# Nanobody mutations against a dinitrogenase cofactor biosynthesis domain

The target is a dinitrogenase iron-molybdenum cofactor biosynthesis domain-containing protein from Clostridiales Family XVII, Incertae Sedis; the sequence may represent a single domain.

Target sequence: MDRVVCIPVDAQGQVDARWGRAARVALATVDSHQITSWNEVDVHWDTLHDEDGEGRHHARVAKFLMDNQVTDVAANHMGPGMARMLESMRLRTHLGVDGNAREVVERLAAKF

Starting nanobody (VHH): EVQLVESGGGLVQAGGSLRLSCVASGITIDGDIMAWYRQPPGNERDWVATIVEDSTRYADSVKGRFTVSRDNAKNTLYLQMNSLEPEDTATYYCWDLAYDIWGQGTLVTVSS

Predicted starting complex, target first:
Amino acid sequence: MDRVVCIPVDAQGQVDARWGRAARVALATVDSHQITSWNEVDVHWDTLHDEDGEGRHHARVAKFLMDNQVTDVAANHMGPGMARMLESMRLRTHLGVDGNAREVVERLAAKF
Amino acid sequence: EVQLVESGGGLVQAGGSLRLSCVASGITIDGDIMAWYRQPPGNERDWVATIVEDSTRYADSVKGRFTVSRDNAKNTLYLQMNSLEPEDTATYYCWDLAYDIWGQGTLVTVSS
């Protein structure tokens, strides 16, 4: 079964430390332990979070993940509200990642 | 006062259909992350489906048979359950993540 990994990325292709306030994410499709597609999307969660309350922010992130059929989220860390939201939707979370975002996803894919 | 009230449960034969309702009062559910859970007799509460705006996600065990929807004008969340099986027997609860509130539950019994 294909996996779709969402991972926050910065302008240099590194993992963005802040999941819920990332400006940009990568969506990686993984099949047979390999990345088969990599698309980066400007989500602007950093600025949109400042404009909305926490509940609307969580809903925005949740909708994005559902619309893109995300199965796995990789991040350095996330707040408890975000973690609870992801768990309520049975998304798999992979915390404590850093460094090159594509290499992170390649390592995860090898374990899938 | 904020309340979620489920209704529409009952006894149904295998292969039948039911539609559950969850009416919210004291809040407007538009824009909230909402979910259905169920608790089979003697078991833990288990996730069924989540909705935010027009985006939905389902547990594998109900995918293709159940449909979650929302009518914001009636402030009501629905669960349409088709092709019911005895394994679907449970008390069904609705949940609003933003307020972390649950309804009282409505019992669905599916006989063979």
């Amino acid at each position: 079964m294909d996996r779709v990994v969402c991972i926050p990325v910065d302008a240099q292709g590194q993992v963005d430390a802040r999941w819920g306030r990332a400006a940009r994410v990568a969506l990686a499709t993984v099949d047979s332990h390999q990345i088969t597609s990599w698309n980066e999307v400007d989500v602007h969660w950093d600025t949109l979070h400042d404009e909305d309350g926490e509940g609307r922010h969580h809903a925005r992130v949740a909708k994005f993940l559902m619309d893109n059929q995300v199965t796995d989220v990789a991040a350095n860390h996330m707040g408890p509200g975000m973690a609870r939201m992801l768990e309520s939707m049975r998304l798999r979370t992979h915390l404590g990642v850093d460094g090159n975002a594509r290499e992170v996803v390649e390592r995860l894919a090898a374990k899938f | 006062e904020v309340q979620l009230v489920e209704s529409g449960g009952g006894l149904v034969q295998a292969g039948g259909s039911l539609r559950l309702s969850c009416v919210a009062s004291g809040i407007t559910i538009d824009g909230d992350i909402m979910a259905w859970y169920r608790q089979p007799p003697g078991n833990e509460r288990d996730w069924v489906a989540t909705i935010v705006e027009d985006s939905t996600r389902y547990a594998d065990s109900v995918k293709g048979r159940f449909t979650v929807s929302r009518d914001n004008a009636k402030n009501t969340l629905y669960l349409q359950m088709n092709s019911l099986e005895p394994e679907d027997t449970a008390t069904y609860y609705c949940w609003d993540l933003a307020y972390d509130i649950w309804g009282q539950g409505t019992l669905v019994t599916v006989s063979s």

The target's site comprises two helical stretches, His58 to Asp67 and Gly81 to Met89, with loop residues Val70, Arg90 and Leu91. Numbering is sequential along each chain and follows no antibody scheme.

All structures and binding outcomes here are computed, not measured. Each design is made from, and compared with, the reference: the best design so far, initially the starting nanobody.

## The CDR2 contact surface

R57L replaces a CDR2 arginine that lies against target Met89 and hydrogen-bonds to the backbone of Val70 and Met89. Predicted affinity is far lower, and the complex cannot be modelled reliably. Leucine cannot make side-chain hydrogen bonds, which suggests that these links help anchor the loop.

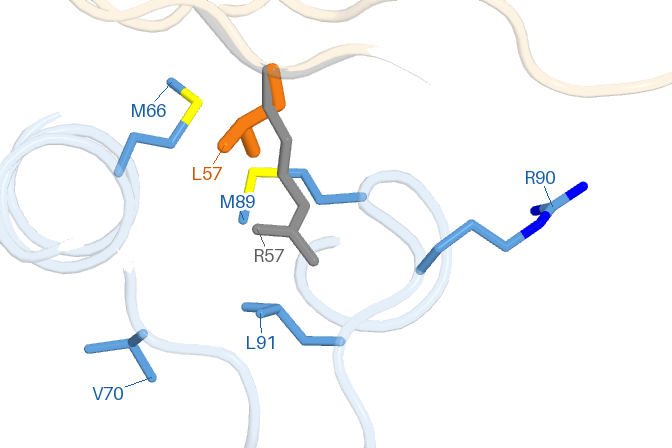
R57L overlaid on the reference pose near Met66, Val70 and Met89, with the old side chain gray, the new one orange and target residues blue. These views use one predicted model apiece and draw its polar contacts as dashes; the text follows the consensus of the predictions, so the two can differ.

V52L enlarges a binder valine nestled among target Ala59, Ala62, Lys63 and Met66. The design has much lower predicted affinity and no dependable binding geometry. The valine probably sits too close to the helix for a longer side chain to fit.

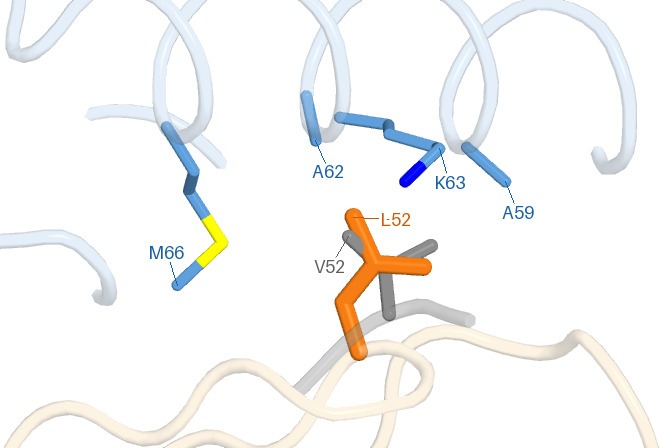
V52L with target Ala59, Ala62, Lys63 and Met66.

In I51V+S55R, the binder's original Ile51 only grazes target Met66, whereas Ser55 rests against it and hydrogen-bonds to Lys63 and Asp67. Predicted affinity falls sharply, leaving the pose uncertain. Arginine may crowd a small polar site, although the two mutations cannot be separated.

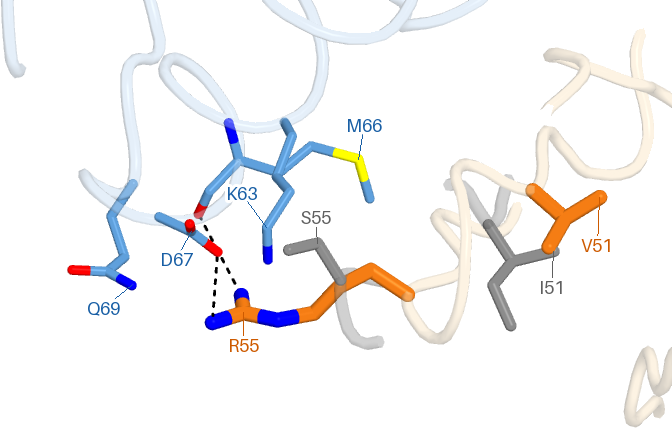
I51V+S55R with target Lys63, Met66 and Asp67.

## CDR3 and CDR1 across the helices

L97T+D100N alters two CDR3 residues: Leu97, which contacts target Met85, and Asp100, which forms a salt bridge with Arg84. Predicted affinity is essentially unchanged. Thr97 hydrogen-bonds to Arg84 through its backbone, while Asn100 only brushes that residue. The new bond may offset the lost contacts, or those contacts may contribute little.

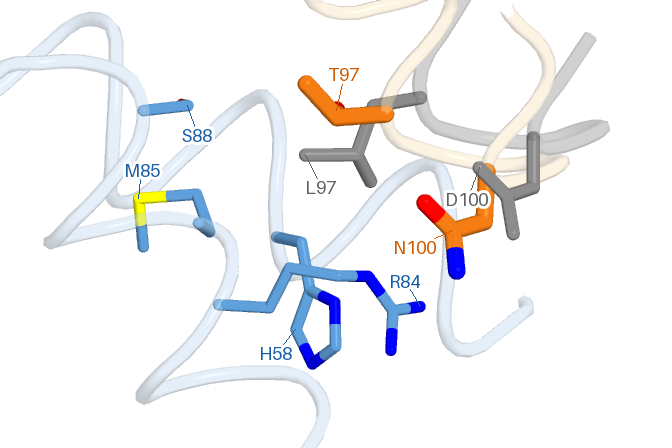
L97T+D100N with target Arg84 and Met85.

I33V shortens the CDR1 isoleucine that meets target His58, Ala59 and Ala62. This design is comparable to the reference in predicted affinity. Val33 retains only Ala59, so the other two contacts appear dispensable here.

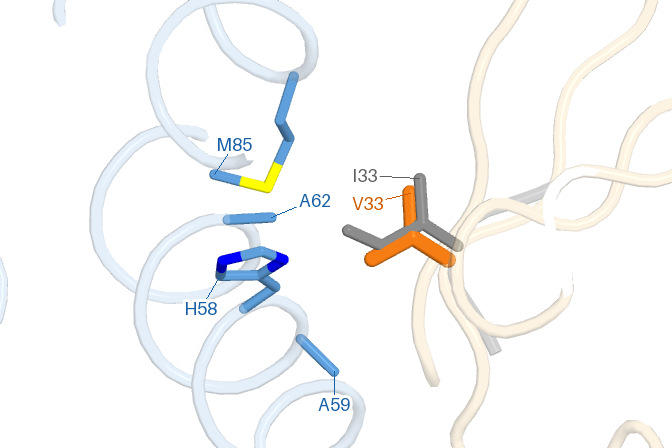
I33V with target His58, Ala59 and Ala62.

T28N+I33L changes the same isoleucine along with binder Thr28, which has no persistent target contact. Predicted affinity is higher, and the design becomes the reference. Asn28 makes no lasting contact either, and Leu33 touches only Ala59. The contacts do not explain the gain, and neither mutation can be credited alone.

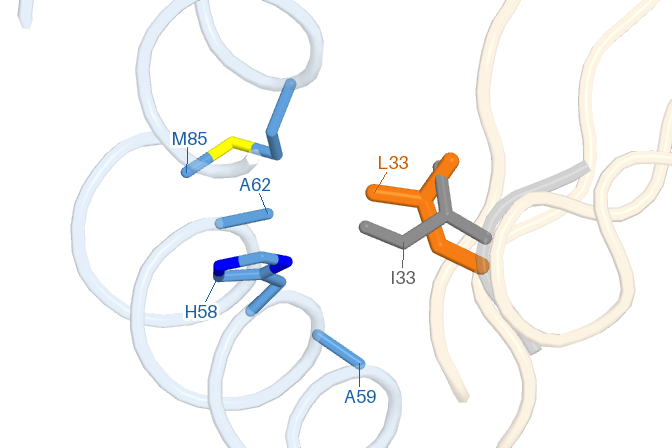
I33L with target His58, Ala59 and Ala62.

## The edges of CDR2 and the CDR1 contact

D54E lengthens the binder aspartate that pairs with target Lys63. Predicted affinity stays about level, so Asp54 is retained. Glutamate preserves the salt bridge but brings its negative charge near target Asp67, which may cancel any benefit of its reach.

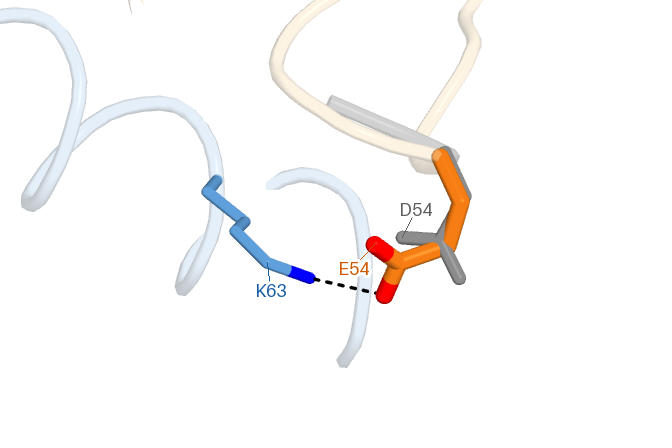
D54E with target Lys63.

L33N+R57F replaces binder Leu33, which touches target Ala59, and Arg57, which here contacts Met66 and Leu91 and bonds to the Val70 and Met89 backbone. The result is far lower predicted affinity, with no trustworthy pose. As with R57L, losing the arginine's hydrogen bonds is a likely cause, though a polar asparagine on a nonpolar patch may also contribute.

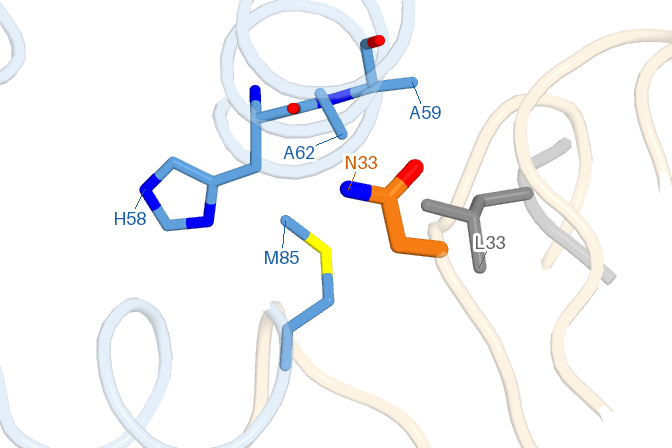
L33N with target His58, Ala59, Ala62 and Met85.

## The His58–Met85 patch and the Lys63–Asp67 pair

L97Y puts an aromatic ring in place of the CDR3 leucine that contacts target Met85. Predicted affinity is higher, making this the new reference. Tyr97 lies against His58 and Met85 and hydrogen-bonds to His58 and the Gly81 backbone. Bridging both helices probably outweighs the accompanying loss of framework Trp47's contact and hydrogen bond with target Ser88.

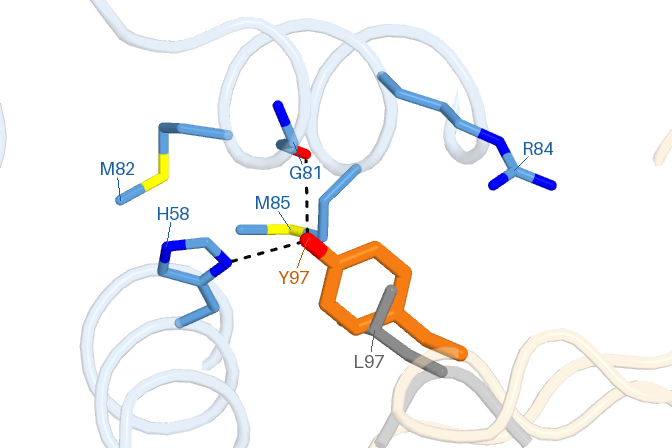
L97Y with target His58, Gly81 and Met85.

E53Q+S55Y neutralizes binder Glu53, which lies beside target Lys63, and replaces Ser55, the hydrogen-bond partner of Lys63 and Asp67. Predicted affinity is much lower, and the binding mode is unresolved. Tyrosine may be too bulky for the serine's position, but removing a negative charge near Lys63 could matter too.

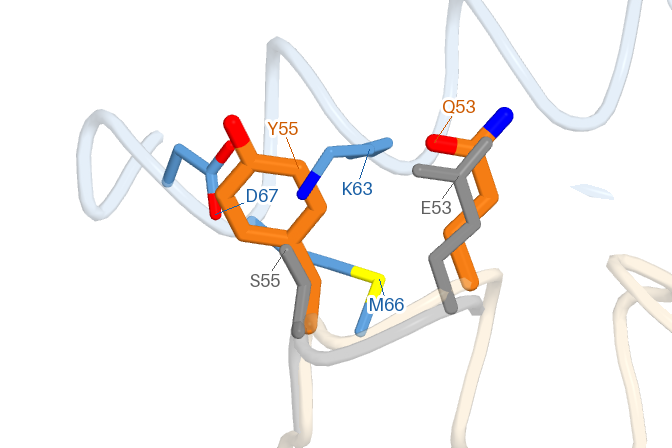
E53Q+S55Y overlaid on the reference pose, with target Lys63, Met66 and Asp67.

S55E+Y97W again changes that serine, together with the tyrosine that spans target His58, Gly81 and Met85. A large drop in predicted affinity follows, and no reliable pose emerges. Glutamate could crowd or repel target Asp67, or tryptophan could overfill the space between the helices; this design cannot distinguish the two.

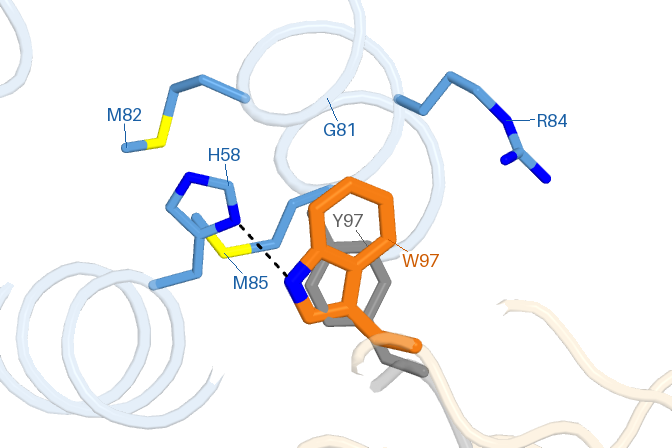
Y97W with target His58, Gly81 and Met85.

L33I+Y97F restores isoleucine in place of binder Leu33, whose contact in the reference is now target Met85, and removes the Tyr97 hydroxyl that bonds to His58 and Gly81. The design has higher predicted affinity and takes over as the reference. Ile33 meets His58, Ala59, Ala62 and Met85. Phe97 contacts His58, Arg84 and Met85, and its backbone hydrogen-bonds to Arg84. Elsewhere, binder Val52 gains contact with Ala62, and Arg57 trades its packing against Met89 for Leu91. The pair may cover the shared patch more completely, though neither mutation is isolated.

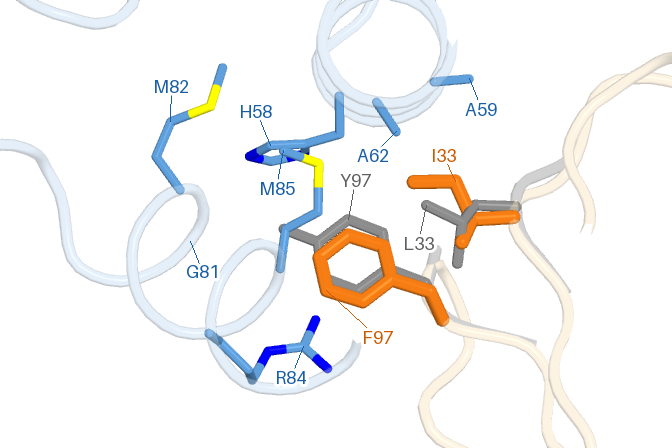
L33I+Y97F with target His58, Ala59, Ala62, Arg84 and Met85.

## CDR2 around Met66

I51P+R57S replaces binder Ile51, at the fringe of target Met66, and Arg57, still bonded to the Val70 and Met89 backbone. Predicted affinity is far lower, and the nanobody cannot be placed with confidence. Serine is probably too short to reach those backbone groups, and proline may also distort CDR2.

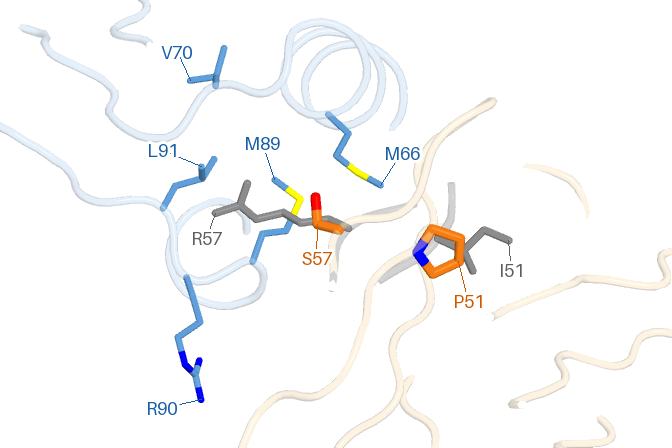
I51P+R57S overlaid on the reference pose, with target Met66, Val70, Met89 and Leu91.

V52G removes the binder side chain that sits among target Ala59, Ala62, Lys63 and Met66. Predicted affinity drops steeply, with no dependable pose. Glycine probably leaves a gap and loosens the loop. Together with V52L, this points to a narrow size preference.

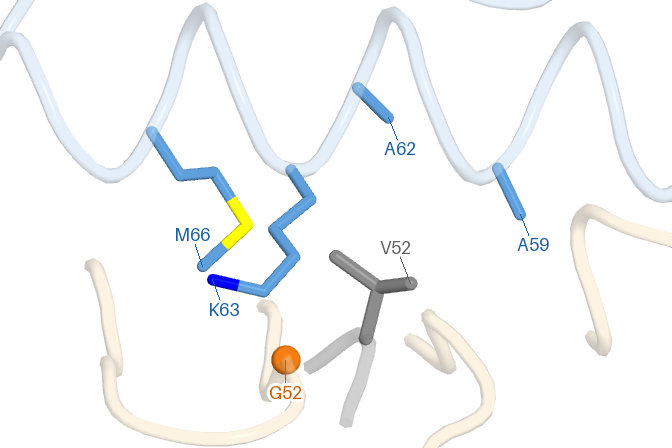
V52G with target Ala59, Ala62, Lys63 and Met66.

T56P changes a binder threonine that makes only marginal contact with target Met66. Predicted affinity is much lower, and the complex is poorly defined. So slight a contact hardly explains this; proline more likely disturbs the backbone that positions Ser55 and Arg57.

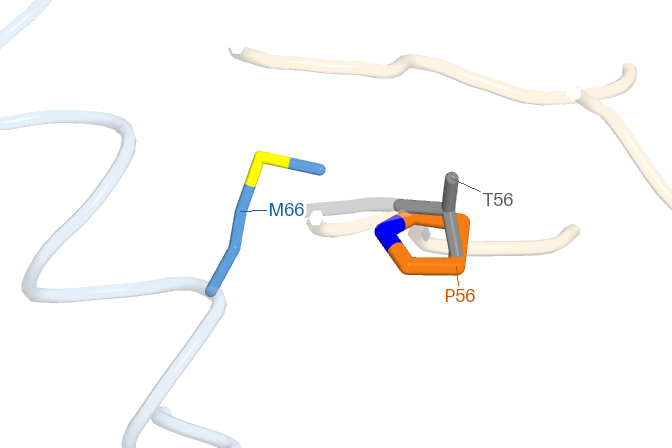
T56P with target Met66.

## CDR3 beside His58 and Arg84

F97H replaces the binder phenylalanine that contacts target His58, Arg84 and Met85. Predicted affinity is lower, so Phe97 stays. His97 hydrogen-bonds to His58 and keeps Met85, but loses the packing against His58 and both interactions with Arg84. A smaller, more polar ring apparently covers the patch less well.

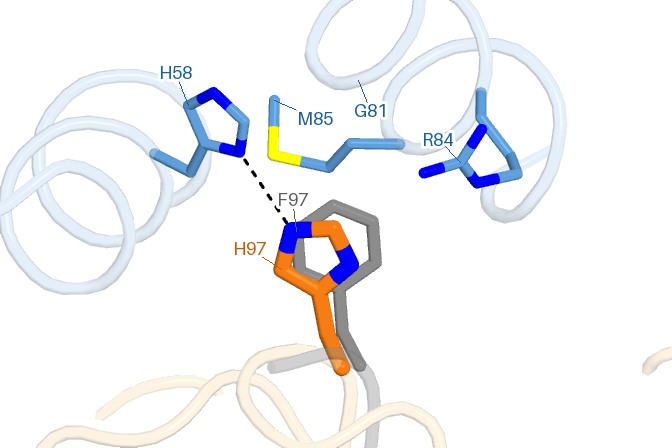
F97H with target His58, Arg84 and Met85.

## The final complex

The best design overall comes from L33I+Y97F and differs from the start by T28N+L97F. Its predicted affinity is far higher than the starting nanobody's, and its interface is modelled with confidence.

Final sequence: EVQLVESGGGLVQAGGSLRLSCVASGINIDGDIMAWYRQPPGNERDWVATIVEDSTRYADSVKGRFTVSRDNAKNTLYLQMNSLEPEDTATYYCWDFAYDIWGQGTLVTVSS

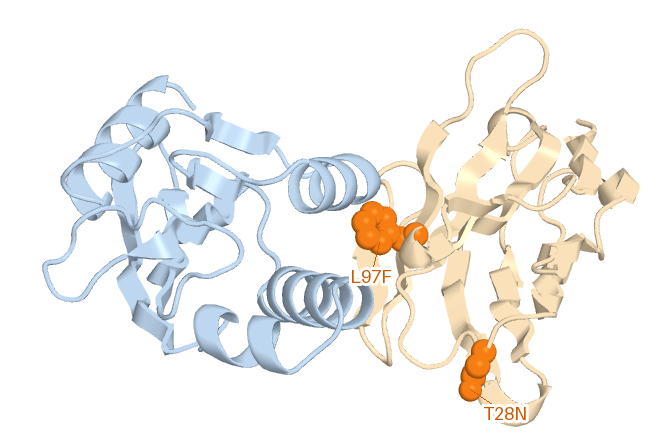
The final complex, with the target pale blue, the binder pale orange and side chains that differ from the start as orange spheres.

## What the target wants from a binder

The predictions favor a six-membered aromatic ring at binder position 97, spanning target His58 and Met85. Phenylalanine beside Ile33 fares best, tyrosine improves on leucine, and histidine falls short of phenylalanine. Position 33 accommodates isoleucine, leucine or valine, while the role of Asn28 remains unexplained.

In CDR2, the predictions favor a compact valine at 52 against the helix and an arginine at 57 reaching the backbone of target Val70 and Met89. A small, polar serine at 55 suits Lys63 and Asp67, although it is never mutated alone. Either acidic residue at 54 can pair with Lys63.

Around this core, binder Asp46 and Asp100 pair with target Arg90 and Arg84, though Asn100 is tolerated alongside Thr97. Binder Tyr37 and Trp95 meet Ser88, and Trp47 and Thr50 cover Met89; none of these four is varied.

The predictions argue against enlarging or removing the side chain at 52, losing Arg57, placing proline at 56 and, less certainly, introducing larger residues at 55.